# Nanobody designs against a BolA family regulator

The target is a BolA family transcriptional regulator from a Legionellales bacterium.

Target sequence: MIDPRITALKDKLNSAFKPSFLDIIDDSHLHVGHAGAEDNKLHITIRIKAKALDNLKRIQQHKMIYSSMSKEIESHFHAISITIL

Starting nanobody (the binder), with residues numbered sequentially: QVQLQESGGGLVQPGGSLRLSCAASGFTESILAMGWFRQAPGKEREFVAASQIAIDKINYADSVKGRFTISTDNAKNTVYLQMNSLNSGDTAVYYCAAGDESFFSSSRLDDYDYWGQGTQVTVSS

Folding the sequences together gives this model.
């Protein structure tokens, strides 16, 4: 069952970067502590390969990815790991 | 592999100030977040402040908000904690922490992979 929050992020990243590879892994079950009101936020790993990210330092790759997200999409996620392929 | 080294701890009078520094070395290219935790004797380690470098976000614990300021020098891979208006409740070992993920909410201990040895801050009259 695919979380619609992950689908929305995948669509945004596909549109913004037109990647040759994109996968989003829901890691929430590995990282959820004993949380209260914030338990409904996801921990994800983004695996992405896109020409726009080539030949950039890691910090700049991450900044580009985060700047493509809306504030509403950020509200769904506690943490994001990024693997640039 | 990242190594963290804190400095700047010491003894200070109530109402006083201290500035902590934490320098990162090793594979620092992986660092996306740096922050401070503290642990008083007999208590659990608690969050103080964090800077999320890639998303330009800063978070503070409620108990220090308005009194402590976190800042970074990304060129030197160094994070600072300016502590003002110190009181006895601030006495603790302060630990620098670093992680290679970005976090959009309150920082937890398990959000960080690398830890310093700690620096003692003692507030006494």
């Amino acid at each position: 069952m695919i979380d619609p929050r992950i689908t929305a992020l995948k669509d945004k990243l596909n549109s913004a970067f037109k990647p040759s590879f994109l996968d989003i892994i829901d890691d929430s079950h590995l990282h959820v502590g004993h949380a209260g009101a914030e338990d409904n936020k996801l921990h994800i790993t983004i695996r992405i390969k896109a020409k726009a990210l080539d030949n950039l330092k890691r910090i700049q790759q991450h900044k580009m990815i985060y700047s493509s997200m809306s504030k509403e999409i950020e509200s769904h996620f506690h943490a994001i790991s990024i693997t640039i392929l | 592999q990242v190594q963290l080294q804190e400095s700047g701890g010491g003894l200070v009078q109530p109402g006083g100030s201290l500035r902590l520094s934490c320098a990162a070395s090793g594979f620092t290219e992986s660092i996306l977040a740096m922050g401070w935790f503290r642990q008083a004797p007999g208590k659990e380690r608690e969050f103080v402040a964090a800077s999320q470098i890639a998303i330009d976000k800063i978070n503070y614990a409620d108990s220090v908000k308005g009194r402590f300021t976190i800042s970074t020098d990304n060129a030197k891979n160094t994070v600072y904690l300016q502590m003002n208006s110190l009181n006895s409740g601030d006495t603790a070992v302060y630990y620098c922490a670093a992680g290679d993920e970005s976090f959009f909410s309150s920082s937890r201990l398990d959000d960080y992979d690398y830890w310093g040895q700690g620096t003692q801050v003692t507030v006494s009259s």

All structures and all changes in binding described here come from computation, not experiment.

1. The A54M swap is in the binder's CDR2, where the alanine rests against Y66 on a target helix. It is predicted to diminish binding relative to the starting design. The mutant has no reliable placement on the target, possibly because methionine needs more room than this spot offers. The starting design remains the running best.

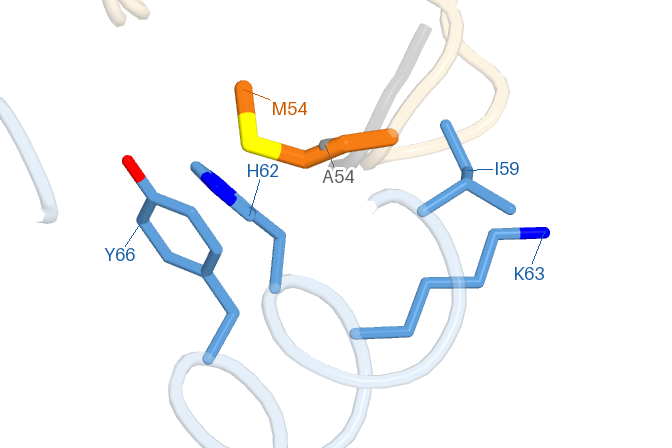
Binder swap A54M near target I59, H62, K63 and Y66, with the old side chain gray, the new one orange and target residues blue. The close-ups each come from a single predicted structure, whose polar contacts are dashed; some don't hold up in repeat predictions, and the text doesn't count them.

2. E101T and F103Y change CDR3 together. E101 hydrogen-bonds to and lies against target S81, and F103 contacts A79 on the same target strand. The modelled interaction stays about as strong. T101 still touches S81 but loses the hydrogen bond, while Y103 adds contacts with target H43 and H78. The swaps may offset each other or may both matter little, and neither is kept.

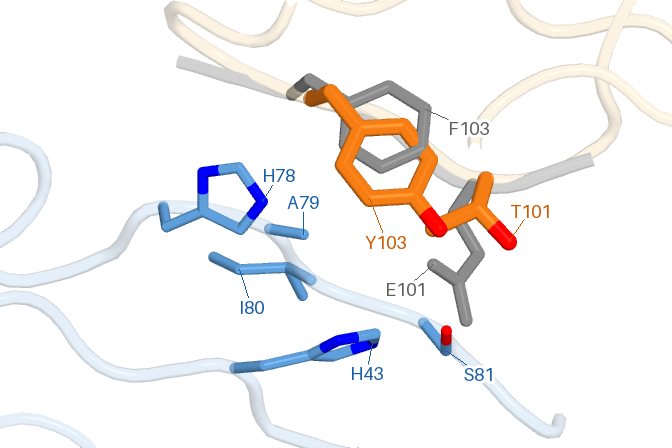
Binder swaps E101T and F103Y with target H43, H78, A79, I80 and S81.

3. E101M and S102M put two methionines into CDR3. E101 meets target S81, while S102 touches and hydrogen-bonds to target Y66 and pairs its backbone with I80. The pair is predicted to boost binding greatly and becomes the running best.

The side-chain hydrogen bonds go, but M101 lies across target H43 and S81, and M102 contacts H62 and Y66 while keeping the backbone pairing. Binder D56 gains a salt bridge to target K63, while binder S30 loses its backbone hydrogen bond to R58 and binder A54 eases away from Y66. Flexible nonpolar side chains probably cover these ring faces better than the polar ones did, though neither swap can be credited alone.

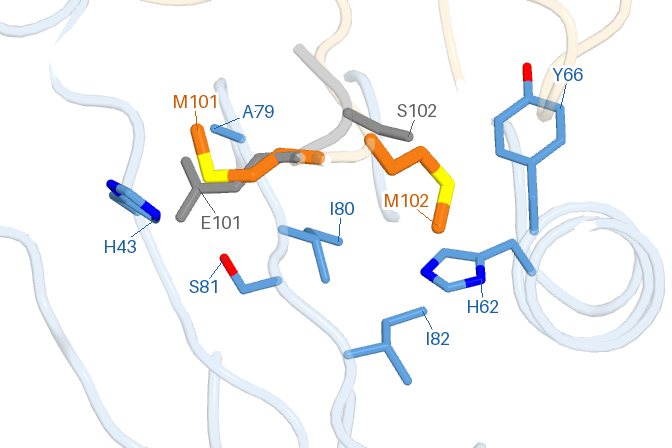
Binder swaps E101M and S102M with target H43, H62, Y66, A79, I80, S81 and I82.

4. L32R replaces a CDR1 leucine that sits against target H62. The modelled interaction gets much weaker, and no dependable bound structure emerges. A long, positively charged side chain is probably a poor fit so close to target R58. The leucine stays.

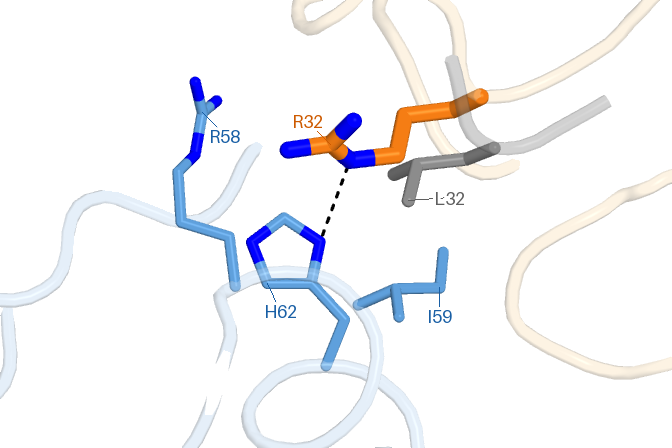
Binder swap L32R with target R58, I59 and H62.

5. In CDR2, I55 leans on target Y66, and this mutant carries I55S. Predicted binding diminishes, so the swap is dropped. Serine still reaches Y66, but it presumably offers the ring less nonpolar surface than isoleucine does.

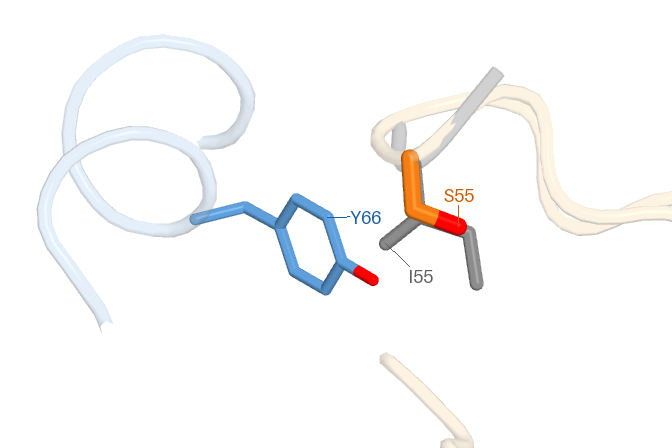
Binder swap I55S with target Y66.

6. E29I changes a CDR1 glutamate that only grazes target R58. The swap is predicted to diminish binding sharply and leaves the complex without a trustworthy arrangement, so it is not kept. So light a contact does not explain the drop. One possibility is that a branched hydrophobic residue disturbs the loop's shape.

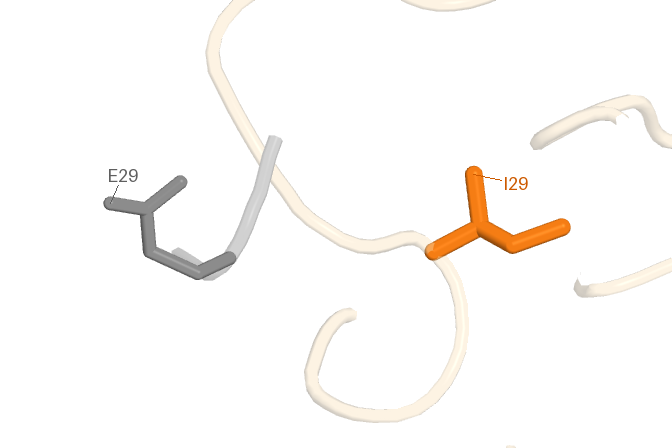
Binder swap E29I, with the mutant laid onto the earlier design's pose and no target residue close enough to draw.

7. I55M exchanges the CDR2 isoleucine on target Y66 for an unbranched residue of similar size. The modelled interaction is essentially unchanged. M55 keeps the Y66 contact, and binder A54 now rests on target H62. Nonpolar bulk seems to count for more here than exact shape. The running best keeps I55.

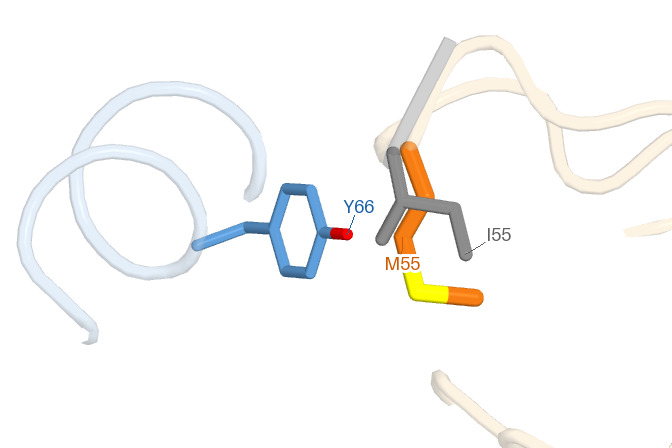
Binder swap I55M with target Y66.

8. A54N alters the CDR2 alanine, which in the running best lightly brushes target I59, H62, K63 and Y66. The modelled interaction becomes far weaker, with no credible binding position, and A54 is retained. Both a polar and a nonpolar enlargement have now fared badly, which suggests that space is tight against this helix.

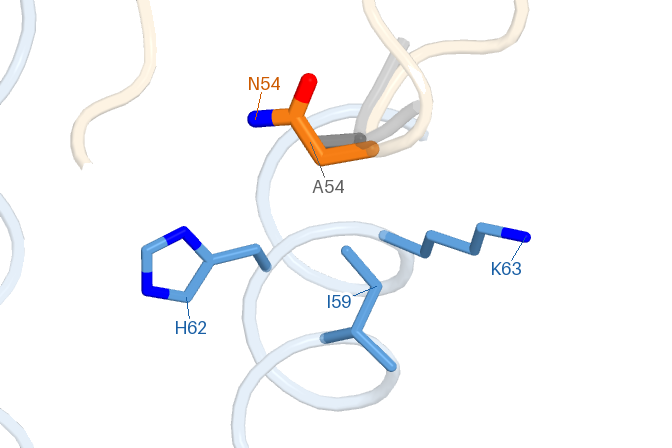
Binder swap A54N with target I59, H62 and K63.

9. F103M removes the CDR3 aromatic ring that contacts target A79. Predicted binding holds steady, and the swap is not adopted. M103 only skims target H78 and A79, so the ring's contact appears to contribute little.

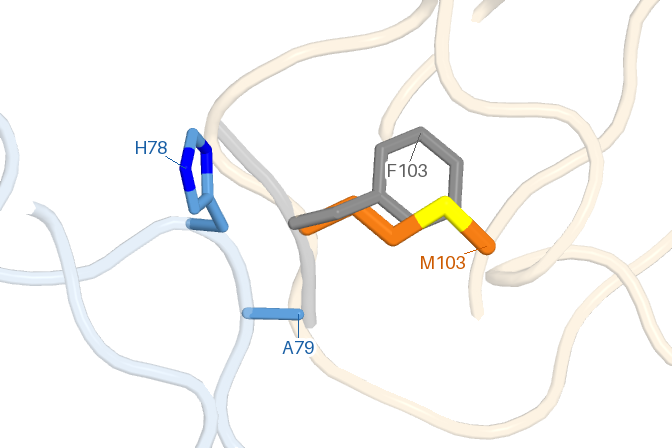
Binder swap F103M with target H78 and A79.

10. D100S shortens a CDR3 aspartate whose backbone hydrogen-bonds to target R58. This is predicted to diminish binding severely, and the mutant cannot be placed with confidence. Serine could make the same backbone bond, so that contact does not explain the result. The aspartate, which stays, may shape the loop or complement the charge of R58.

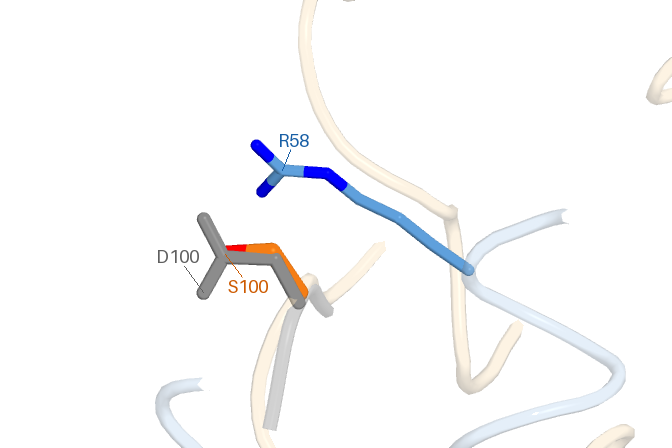
Binder swap D100S with target R58.

11. I55A trims the CDR2 side chain on target Y66 to a methyl group. The modelled interaction gets much weaker and no convincing complex forms, so I55 stays. Together with serine and methionine, this points to a need for a sizeable nonpolar residue, although it is unclear why alanine fares worse than serine.

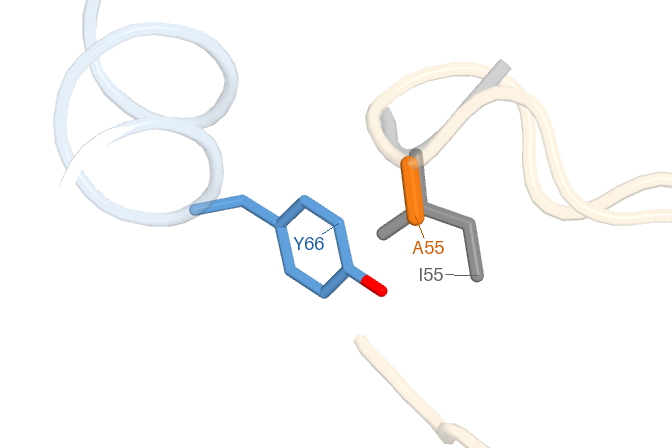
Binder swap I55A with target Y66.

12. S30A takes the hydroxyl off a CDR1 serine that is in marginal contact with target R58. Predicted binding falls steeply, and the swap is discarded. A30 actually sits more closely against target R58 and I59, so the contacts do not account for the loss. The hydroxyl may help hold CDR1 in shape.

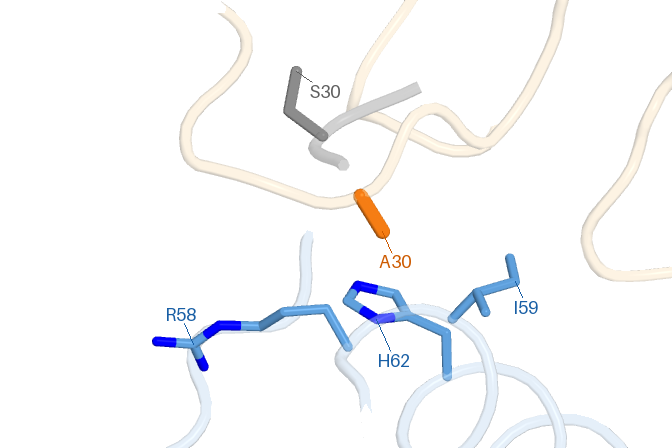
Binder swap S30A with target R58, I59 and H62.

13. F103I puts a branched aliphatic residue in place of the CDR3 phenylalanine on target A79. The swap is predicted to boost binding and joins the running best. I103 itself makes only glancing contact with target H78 and A79, but binder M101 now reaches A79 too. Methionine at 103 also lacks the ring and brought no gain, so the benefit may come from isoleucine's compact, branched shape settling the loop.

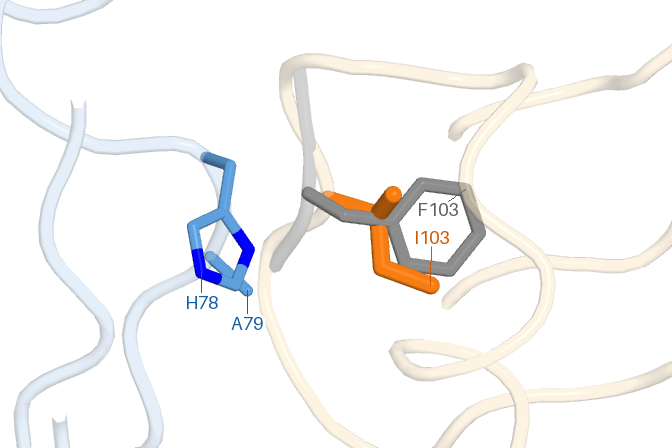
Binder swap F103I with target H78 and A79.

14. L32F enlarges the CDR1 leucine that touches target H62. The modelled interaction gets weaker, and the swap is left behind. F32 spreads over target R58, I59 and H62, and binder E29 gains a hydrogen bond to the R58 backbone, but binder M101 loses its contact with A79. As with arginine, the larger residue may fit poorly, here perhaps nudging CDR3 out of position.

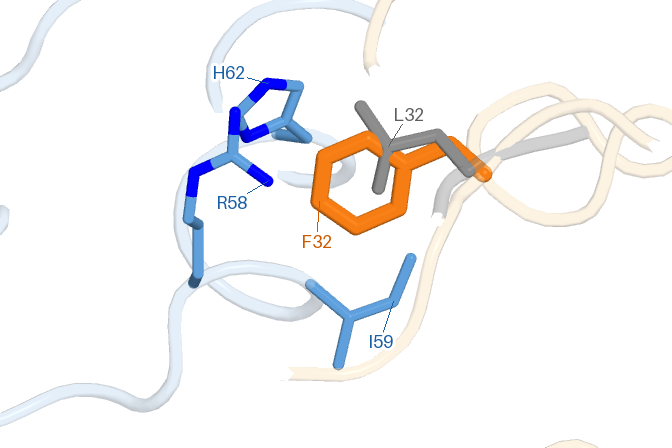
Binder swap L32F with target R58, I59 and H62.

15. D111F replaces a CDR3 aspartate that hydrogen-bonds to target H78 and touches A79. The modelled interaction gets stronger, making this mutant the running best. F111 nestles among target H31, H43, H78 and A79, while binder R108 loses its contact with H78. An aromatic ring among three histidines probably gains more from packing than the aspartate did from its hydrogen bond.

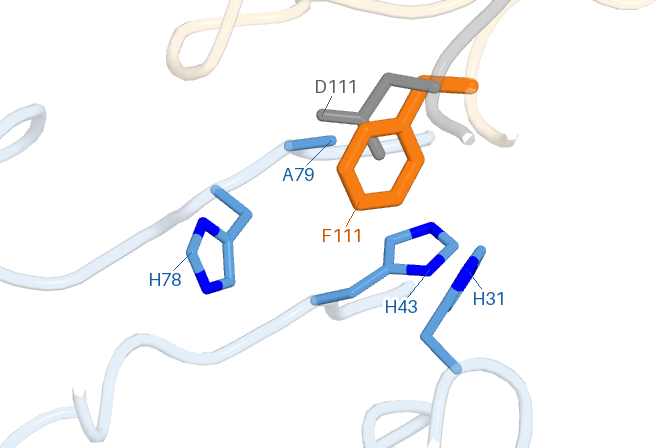
Binder swap D111F with target H31, H43, H78 and A79.

16. E29A shortens the CDR1 glutamate at the fringe of target R58. There is no clear change in predicted binding, and E29 is kept. A29 remains in faint contact with R58. The charge therefore looks dispensable, and the earlier loss with isoleucine more likely reflects that residue's shape, though the running best has changed in between.

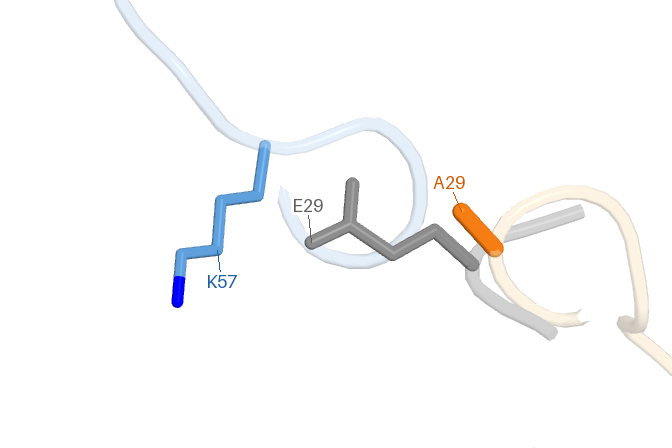
Binder swap E29A with target K57.

17. D110S changes a CDR3 aspartate that lies against target H31 and hydrogen-bonds to it. The modelled interaction comes out about level, so the running best stands. S110 keeps the hydrogen bond with less packing, and binder R108 gains a salt bridge to target D39. A small polar group seems sufficient here, with or without a charge.

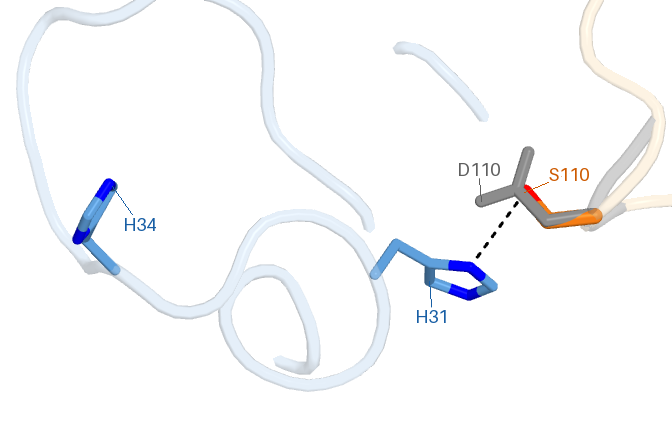
Binder swap D110S with target H31 and H34.

18. I55A and M101S shrink two side chains: CDR2's I55, on target Y66, and CDR3's M101, which spans target H43, A79 and S81. The combination is predicted to diminish binding and is not kept. A55 still touches Y66, but S101 reaches only S81. Binder F104 loses contact with target I73, and binder A54 gains one with H62.

Reduced nonpolar contact is the likely cause, though it cannot be divided between the swaps. The drop is smaller than for I55A alone in an earlier design, perhaps because I103 and F111 now help hold the complex together.

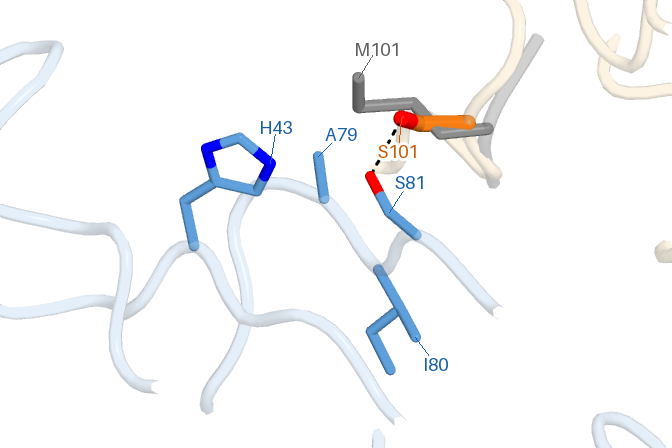
Binder swap M101S with target H43, A79, I80 and S81.

The best design overall is mutant 15, which carries E101M, S102M, F103I and D111F. It is predicted to bind far more strongly than the starting design, and its interface is modelled with confidence.

Final sequence: QVQLQESGGGLVQPGGSLRLSCAASGFTESILAMGWFRQAPGKEREFVAASQIAIDKINYADSVKGRFTISTDNAKNTVYLQMNSLNSGDTAVYYCAAGDMMIFSSSRLDFYDYWGQGTQVTVSS

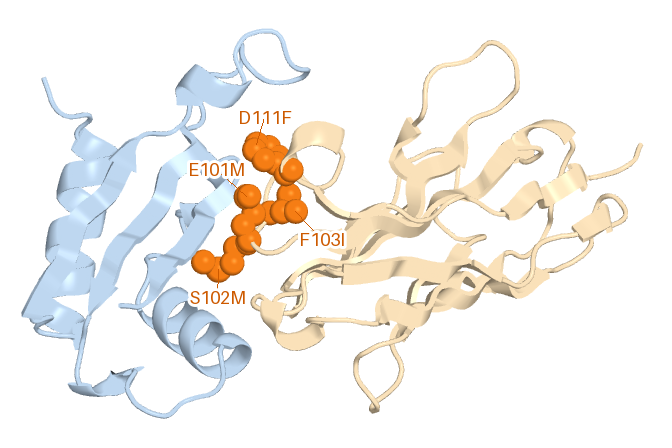
The whole final complex, with the target pale blue, the binder pale orange and the side chains that differ from the start as orange spheres.

The predictions favor a binder whose CDR3 pairs its backbone with target H78 and I80, through binder positions 102, 104 and 105, and covers the surrounding surface with nonpolar side chains. Methionines at 101 and 102 are favored as a pair, the first over target H43, A79 and S81 and the second against H62, Y66, I80 and I82. Binder F104, never varied, makes broad contact with target Y66, I73, E74, F77, H78 and I80. Position 111 prefers phenylalanine to aspartate among the target's histidines, and 103 does best with isoleucine. Binder 110 can be aspartate or serine, either of which hydrogen-bonds to target H31.

Along the target helix from R58 to Y66, the predictions favor keeping binder L32 on H62, a small alanine at 54, and isoleucine or methionine at 55 on Y66. Binder S30 and D100, both near target R58, are best left alone. Binder I53 on target I59 and a salt bridge from binder K57 to target E74 complete the modelled interface, though neither was varied. The swaps to avoid are those that enlarge binder 32 or 54, shrink 55, or put isoleucine at 29, and extra contacts alone are no guarantee of stronger predicted binding.